# An antibody Fv against an XRE-family transcriptional regulator

A single tryptophan, the only one in the target sequence, sits in a loop at the site this antibody covers, among helical hydrophobic side chains and charges of both signs. The target is an XRE-family transcriptional regulator from Betaproteobacteria, possibly one domain of it. All structures and binding effects described here are computed, and none is measured.

Target: MKTRVIDGIEIEESSGNVYADLGMPDAEEMLVKCHLAMKIEEIIKSRRWTQQQAAEVLGMPQPKLSKMLRGQFRGISQAKMLECLNLLGRDVQIVVGPARRTRARAAGRLDVVFA

Starting Fv: VH: QVQLQQSDAELVKPGASVKISCKASGYTYTFSRIHWVKQKPEQGLEWIGYITIQTGTTKYNEKFKGKATLTADKSSSTAYMQLNSLTSEDSAVYFCKMGQDGYWGQGTTLTVSS VL: DIVMTQSQKFMSTSLGNRVSVTCKASQNKPILIAWFQQKPGQSPKTLIYSDTKRFSGVPDRFTGSGSGTDFTLTINNVQSEDLAEYFCQQSFRGVATFGGGTKLEIK

In silico complex, binder last:
Amino acid sequence: MKTRVIDGIEIEESSGNVYADLGMPDAEEMLVKCHLAMKIEEIIKSRRWTQQQAAEVLGMPQPKLSKMLRGQFRGISQAKMLECLNLLGRDVQIVVGPARRTRARAAGRLDVVFA
Amino acid sequence: QVQLQQSDAELVKPGASVKISCKASGYTYTFSRIHWVKQKPEQGLEWIGYITIQTGTTKYNEKFKGKATLTADKSSSTAYMQLNSLTSEDSAVYFCKMGQDGYWGQGTTLTVSS
Amino acid sequence: DIVMTQSQKFMSTSLGNRVSVTCKASQNKPILIAWFQQKPGQSPKTLIYSDTKRFSGVPDRFTGSGSGTDFTLTINNVQSEDLAEYFCQQSFRGVATFGGGTKLEIK
Repeated sequence: MKTRVIDGIEIEESSGNVYADLGMPDAEEMLVKCHLAMKIEEIIKSRRWTQQQAAEVLGMPQPKLSKMLRGQFRGISQAKMLECLNLLGRDVQIVVGPARRTRARAAGRLDVVFA
Repeated sequence: QVQLQQSDAELVKPGASVKISCKASGYTYTFSRIHWVKQKPEQGLEWIGYITIQTGTTKYNEKFKGKATLTADKSSSTAYMQLNSLTSEDSAVYFCKMGQDGYWGQGTTLTVSS
Repeated sequence: DIVMTQSQKFMSTSLGNRVSVTCKASQNKPILIAWFQQKPGQSPKTLIYSDTKRFSGVPDRFTGSGSGTDFTLTINNVQSEDLAEYFCQQSFRGVATFGGGTKLEIK
């Protein structure tokens, strides 16, 4: 556990985000897309569809789907990935949680939760 | 809890237009499609199209292109269907349905009569 | 367009029996199937979505099955409240189509 002293206060540095640990500038966005892509792939596998069949369901070229599932999704909007989940038969809810009283974090977090 | 509340029944004259609303209630924001379905007695269910409220993206059954226009108001979570150039063939119950979770509105009866 | 055919327009059964409502797709595409129940004067209610998943509050005596072009809603231990019309629906690339419906009567 790393700690730092800022303004006389000891602050714990901890990250549950691999993209932040790698120093990427858009780490929170990338983590959300990663979780969405993982779920999209999970659903495709659970239906025993080939990537070609899944691409047909999603209305996208199979090479684009393959890139997305391999983590090459920076150019794919979150809205497009949510649309993919809808086409795969999943509804999506956005839930705003209660205010947080954390001393180590200035902002809330964005979580992806699958039922 | 998502609920879909549709506007009241309409009685209109041939040649007129009508706009039916479907309001999603609750404070949970849903990224889902609102589908519209027509039902005439003895003819079953016909899919008209959908709109994604958040993006305004639409898709139509070819049969209803030119007849139906789907719009949405994001701020009120309300989808609208406008039906144009009404004839007696448009007399039916119209339902909205939310996405894959399958919540249905209560239906709006449209009667087109001279 | 993918046409959904419910060849049985009417079915009759007795309480406690098992019935199967069938639906056939005109094309073998990776479609998603839903099943709806509708009683006279009411909105349809979702029974099954995504082929086999029961909607919230639907008894486990309703099951969806099938693959390819042939799909089935099975109602075990038929109850008096199951008197209704049943529709299948397919979804593919955002386009949906309904079957013609099957009316279930209980003698």

Antibody residues are marked HC (heavy chain) or LC (light chain), and unmarked residues belong to the target. Numbering runs sequentially along each chain.

In the starting model, HC F31 lies against helical A79, L82 and E83, and HC R33 forms a salt bridge with E83. CDR-H3 reaches the loop at G89 and D91. LC P30 rests on the tryptophan, W49, and on V57, while LC K29 pairs with E56. Each round modifies the parent, meaning the best design so far, and is compared with it.

## Round 1: HC T30Y + HC Q100N + LC P30I

With HC T30Y + HC Q100N + LC P30I, the design scores far below the parent. It cannot be placed reliably on the target, so only the old contacts are known. HC T30 grazes V92, HC Q100 meets G89 and makes a backbone hydrogen bond with D91, and LC P30 covers W49 and V57. Losing the proline could loosen CDR-L1, but any of the three might be responsible.

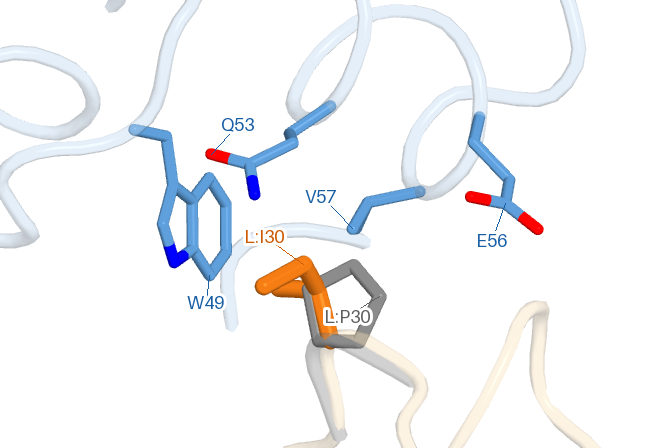
LC P30I beside W49, Q53, E56 and V57, with the old side chain gray, the new one orange and target residues blue. Dashes in these pictures mark polar contacts in a single prediction; a bond that most other predictions lack is treated as absent in the text.

## Round 2: HC F31V + HC G99R + HC D101N

The predicted effect of HC F31V + HC G99R + HC D101N is strongly negative, and no dependable pose emerges. Valine has less reach than the ring lying on A79, L82 and E83, and arginine adds bulk where HC G99 just brushes D91. Neutralizing HC D101 should ease repulsion with D91, but any benefit is hidden.

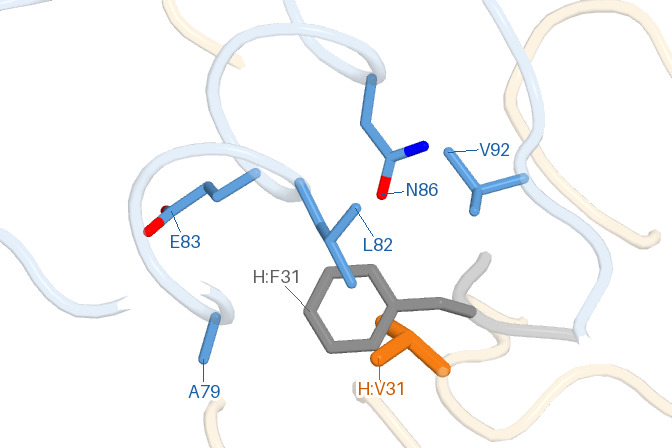
HC F31V, laid onto the parent's pose, near A79, L82, E83, N86 and V92.

## Round 3: HC F31Y + HC G99P + LC R93K

HC F31Y + HC G99P + LC R93K is a much poorer predicted binder, with its placement uncertain. Tyrosine brings a hydroxyl to a largely nonpolar contact, and proline restricts the CDR-H3 backbone. Lysine keeps the charge of LC R93, which touches E56 and V57 and hydrogen bonds to the E56 backbone. Their effects cannot be separated.

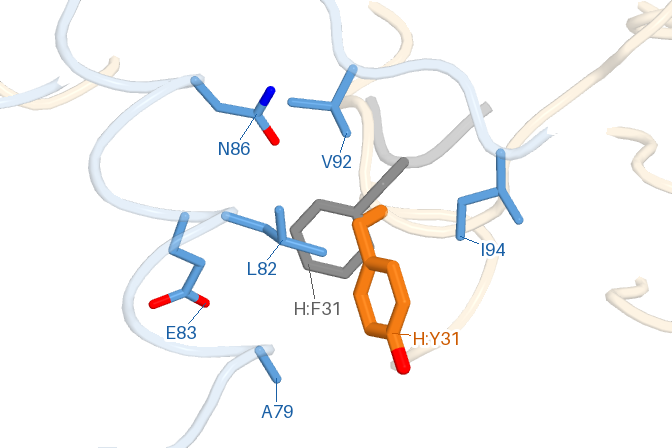
HC F31Y with A79, L82, E83, N86, V92 and I94.

## Round 4: HC Y29L + HC G99R + LC R93Y

The combination HC Y29L + HC G99R + LC R93Y scores well below the parent and has no trustworthy pose. HC Y29 only skims Q93, whereas LC R93 has a hydrogen bond to lose. Every variant lacking HC G99 has fared badly, which may mean glycine is needed there, although it is never replaced alone.

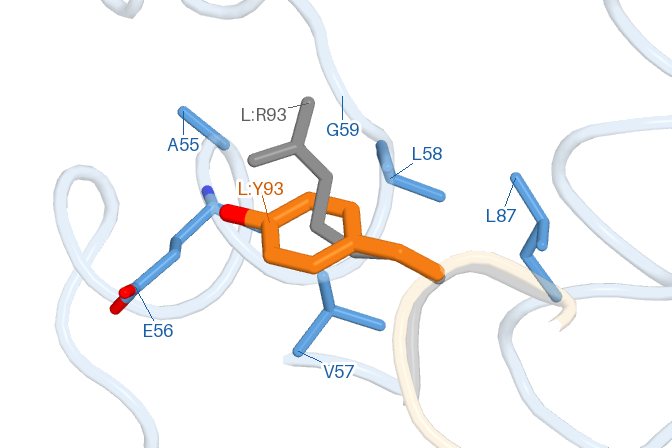
LC R93Y, laid onto the parent's pose, beside the stretch from A55 to G59 and L87.

## Round 5: HC S32A

HC S32A scores level with the parent. The serine lightly touches N86, D91 and V92, while alanine settles against D91. HC T30 gains a hydrogen bond to the V92 backbone and LC P30 reaches Q53, but these add up to no clear advantage. The serine stays.

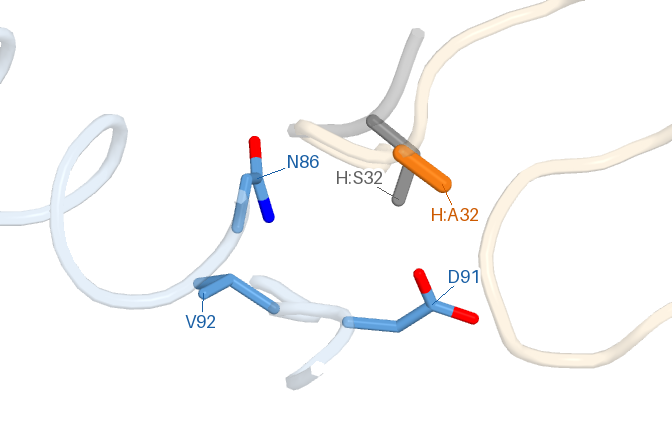
HC S32A among N86, D91 and V92.

## Round 6: HC Y29F + HC T30R + LC R93H

For HC Y29F + HC T30R + LC R93H, the predicted effect is sharply negative. The two heavy-chain positions have only glancing contacts with Q93 and V92, and histidine is unlikely to reproduce the arginine's reach to E56. With the new pose unresolved, the contacts do not identify a cause.

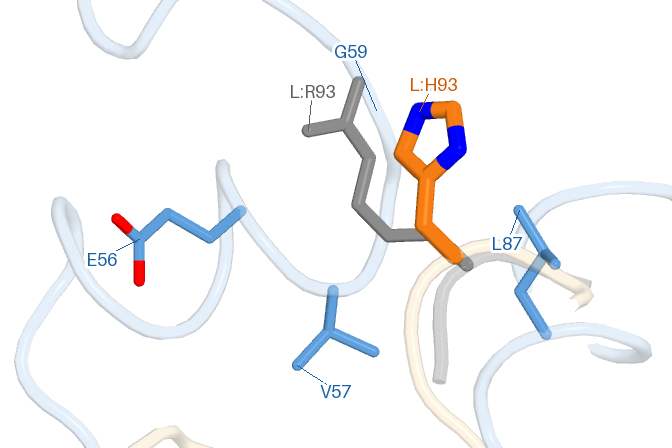
LC R93H near E56, V57, G59 and L87.

## Round 7: HC R33K

The predicted effect of HC R33K is neutral. Lysine gives up the salt bridge with E83 and the contact with L87, and hydrogen bonds to N86 instead. That even trade suggests the salt bridge is worth less than it looks. The parent is unchanged.

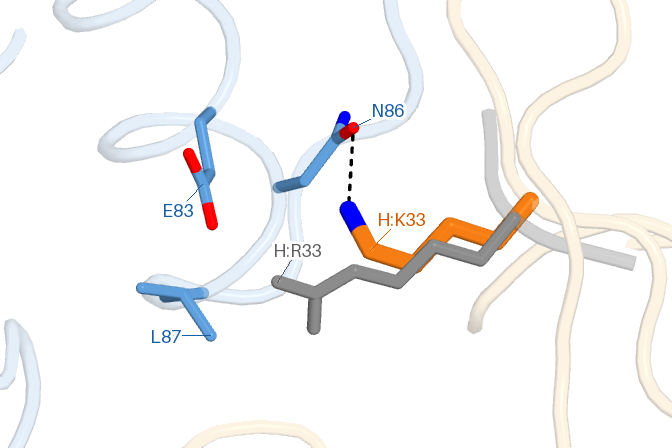
HC R33K with E83, N86 and L87.

## Round 8: HC R33Q

HC R33Q is a better predicted binder and becomes the parent. Glutamine also relinquishes E83 and L87, and lies against N86. HC F31 now contacts N86 too, and HC T55 and HC T57 in CDR-H2 both hydrogen bond to E83. A shorter, neutral side chain probably lets these hydroxyls take over the carboxylate, a gain not seen with lysine.

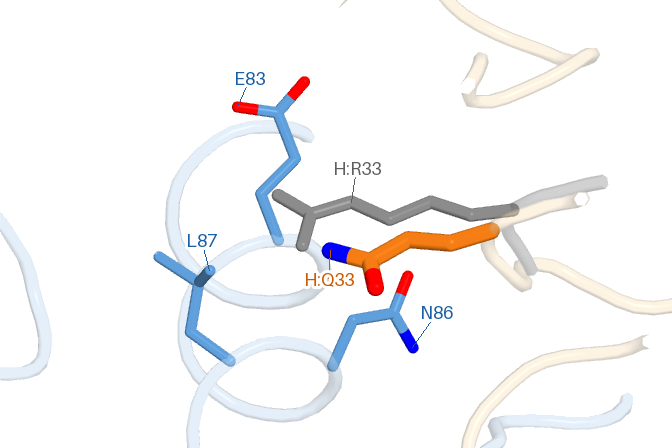
HC R33Q with E83, N86 and L87.

## Round 9: LC R93A

LC R93A scores above the parent and is carried forward. Alanine loses the arginine's contacts with E56, including the hydrogen bond, but keeps V57. Elsewhere, HC T55 comes to rest against E83 and LC P30 slips off Q53. The contacts do not readily explain the gain, though a methyl group may serve V57 without the cost of ordering a long, charged side chain.

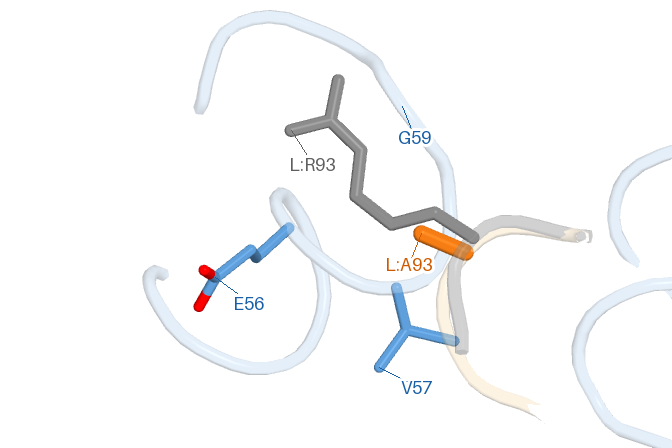
LC R93A beside E56, V57 and G59.

## Round 10: HC F31L + HC S32T + LC F92D

HC F31L + HC S32T + LC F92D makes a far poorer predicted binder, with no reliable pose. Two aromatic contacts go at once, HC F31 on the helix around L82 and LC F92 on E56 and V57. The aspartate could be repelled by E56, and threonine adds a branch where HC S32 now hydrogen bonds to D91. None can be singled out.

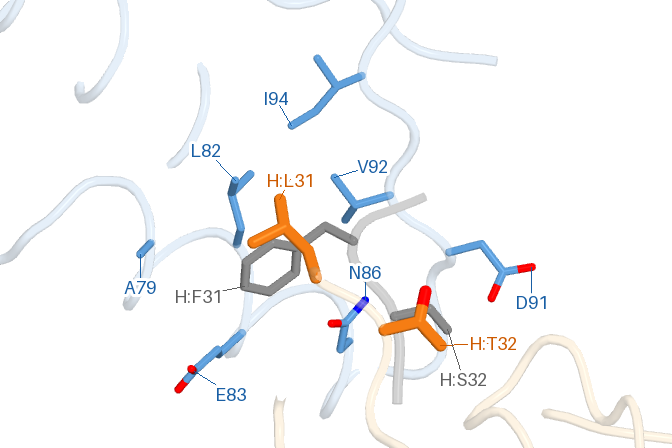
HC F31L + HC S32T near A79, L82, E83, N86, D91 and V92.

## Round 11: HC F31Q

On its own, HC F31Q scores below the parent. The backbone hydrogen bonds with N86 and V92 survive, but of the ring's packing against A79, L82, E83 and N86, only L82 remains. HC T55 also lets go of E83, and HC S32 no longer sits snugly on D91. The broad nonpolar ring appears both to cover the helix and to steady its neighbors, and it is retained.

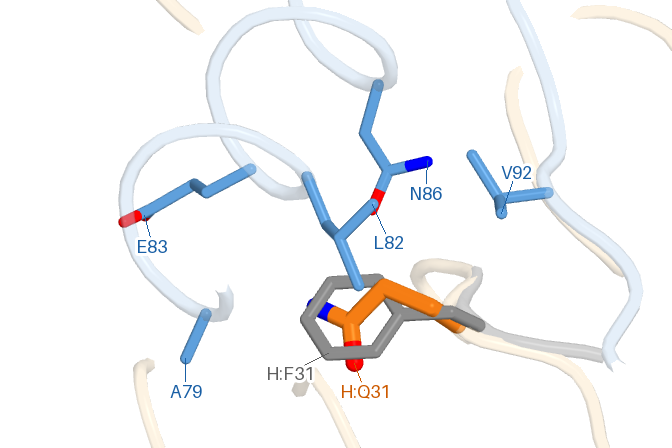
HC F31Q with A79, L82, E83, N86 and V92.

## Round 12: HC S32G

HC S32G is neither a better nor a poorer predicted binder. Glycine loses the hydrogen bond and packing with D91, leaving faint contact with D91 and N86. Taken with the alanine result, this suggests the hydroxyl is dispensable. The parent keeps serine.

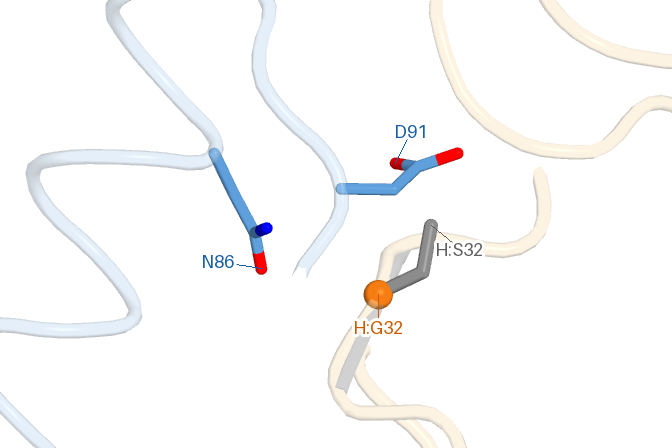
HC S32G beside N86 and D91.

## Round 13: HC T52I + HC D101G + LC S50D

The predicted effect of HC T52I + HC D101G + LC S50D is positive, and all three enter the parent. Isoleucine lies against E83, which the threonine hardly reached, and HC T57 replaces HC T55 in packing on that glutamate. Glycine gives up the contacts with D91, including a backbone hydrogen bond, but removes an acid from beside an acid. LC D50 turns a marginal contact with R47 into a salt bridge. Each is chemically plausible, but the credit belongs to the set.

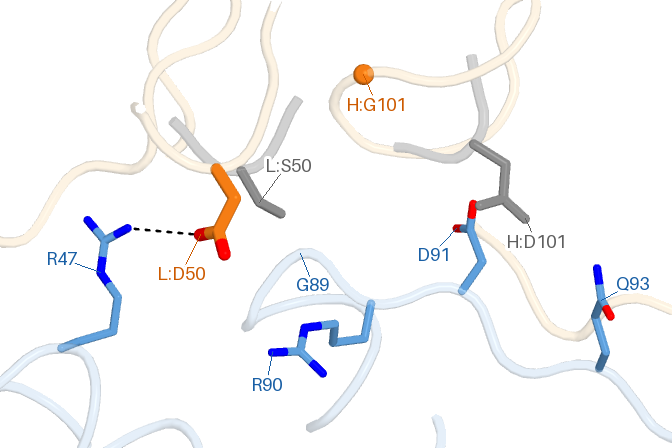
LC S50D + HC D101G with R47, G89, R90, D91 and Q93.

## Round 14: HC Q33R

The reversion HC Q33R scores far below the parent. Arginine touches N86 and hydrogen bonds to its backbone, but does not recover the E83 salt bridge. With CDR-H2 now holding E83, its charge may lack a partner, although the contacts alone do not explain so large a drop. Glutamine stays.

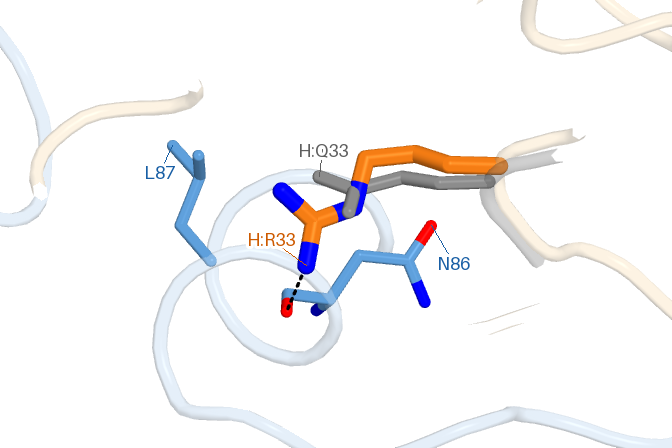
HC Q33R near N86 and L87.

## Round 15: HC S32P + HC T55I + LC D50S

HC S32P + HC T55I + LC D50S has a strongly negative predicted effect and leaves the pose undetermined. The replacements remove the groups that hydrogen bond to D91 and E83 and one that pairs with R47. This round cannot say which loss matters.

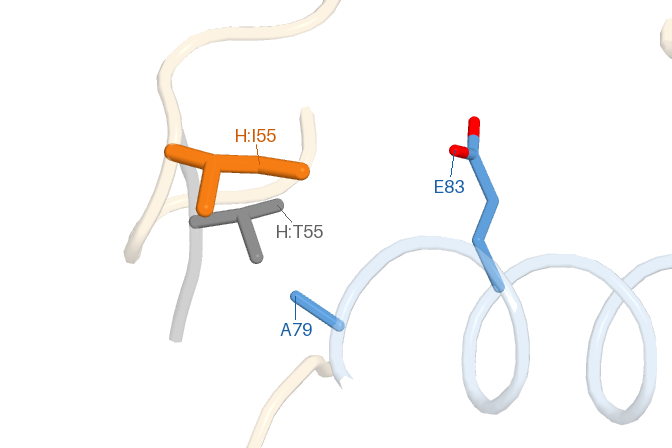
HC T55I beside A79 and E83.

## Round 16: HC S32P

HC S32P alone is a much poorer predicted binder and is not kept. Proline makes no lasting target contact. HC Y29 shifts onto D91 and HC T30 onto I94, while HC Y29 loses its backbone pairing with I94. HC F31 loses its contact with E83 and its backbone hydrogen bond with N86.

Since alanine and glycine are tolerated, the likely problem is proline's constraint on the CDR-H1 backbone. That could suffice to explain round 15, without clearing the other two replacements.

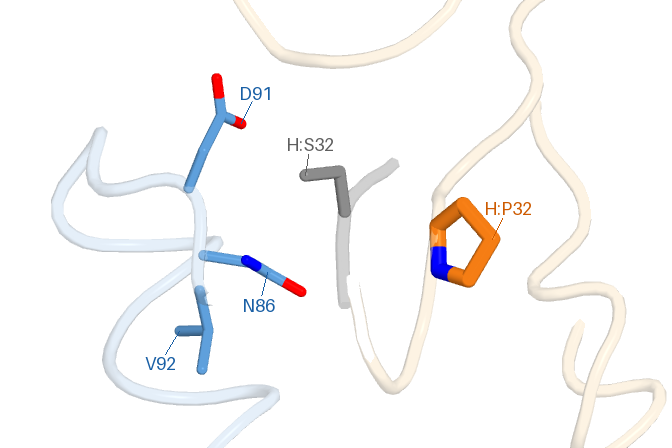
HC S32P among N86, D91 and V92.

## The final design

The best design is the parent from round 13, carrying HC R33Q + HC T52I + HC D101G + LC S50D + LC R93A. It is a far better predicted binder than the starting Fv, and its interface is modelled with confidence.

Final Fv: VH: QVQLQQSDAELVKPGASVKISCKASGYTYTFSQIHWVKQKPEQGLEWIGYIIIQTGTTKYNEKFKGKATLTADKSSSTAYMQLNSLTSEDSAVYFCKMGQGGYWGQGTTLTVSS VL: DIVMTQSQKFMSTSLGNRVSVTCKASQNKPILIAWFQQKPGQSPKTLIYDDTKRFSGVPDRFTGSGSGTDFTLTINNVQSEDLAEYFCQQSFAGVATFGGGTKLEIK

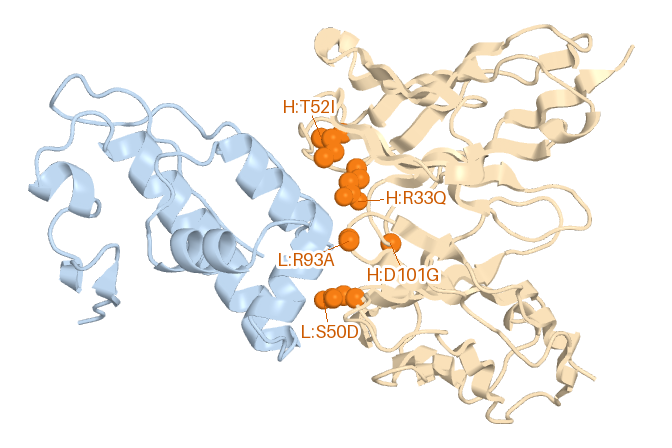
The whole final complex, with the target pale blue, the binder pale orange and side chains that differ from the start as orange spheres.

## What the predictions favor

On the heavy-chain side, the predictions favor a broad nonpolar ring at HC F31 over L82, E83 and N86, and a CDR-H1 backbone free to pair with V92 and I94. HC position 32 accepts serine, alanine or glycine. HC position 33 does best with neutral glutamine against N86, with E83 held by the hydroxyls of HC T55 and HC T57 and flanked by HC I52.

On the light-chain side, LC P30, LC L32 and LC F92 provide nonpolar cover for W49, V57 and L88, and alanine beats arginine at LC position 93. LC K29 pairs with E56, while LC D50 and LC D51 pair with R47. The support for LC D50, HC I52 and the removal of the acid at HC position 101 comes from one joint replacement. LC K53 remains near the like-charged R90, untested.

The clearest things to avoid are proline at HC position 32, arginine at HC position 33 and glutamine in place of HC F31. Replacing HC G99, LC P30 or LC F92 also looks risky, though that evidence comes only from combinations.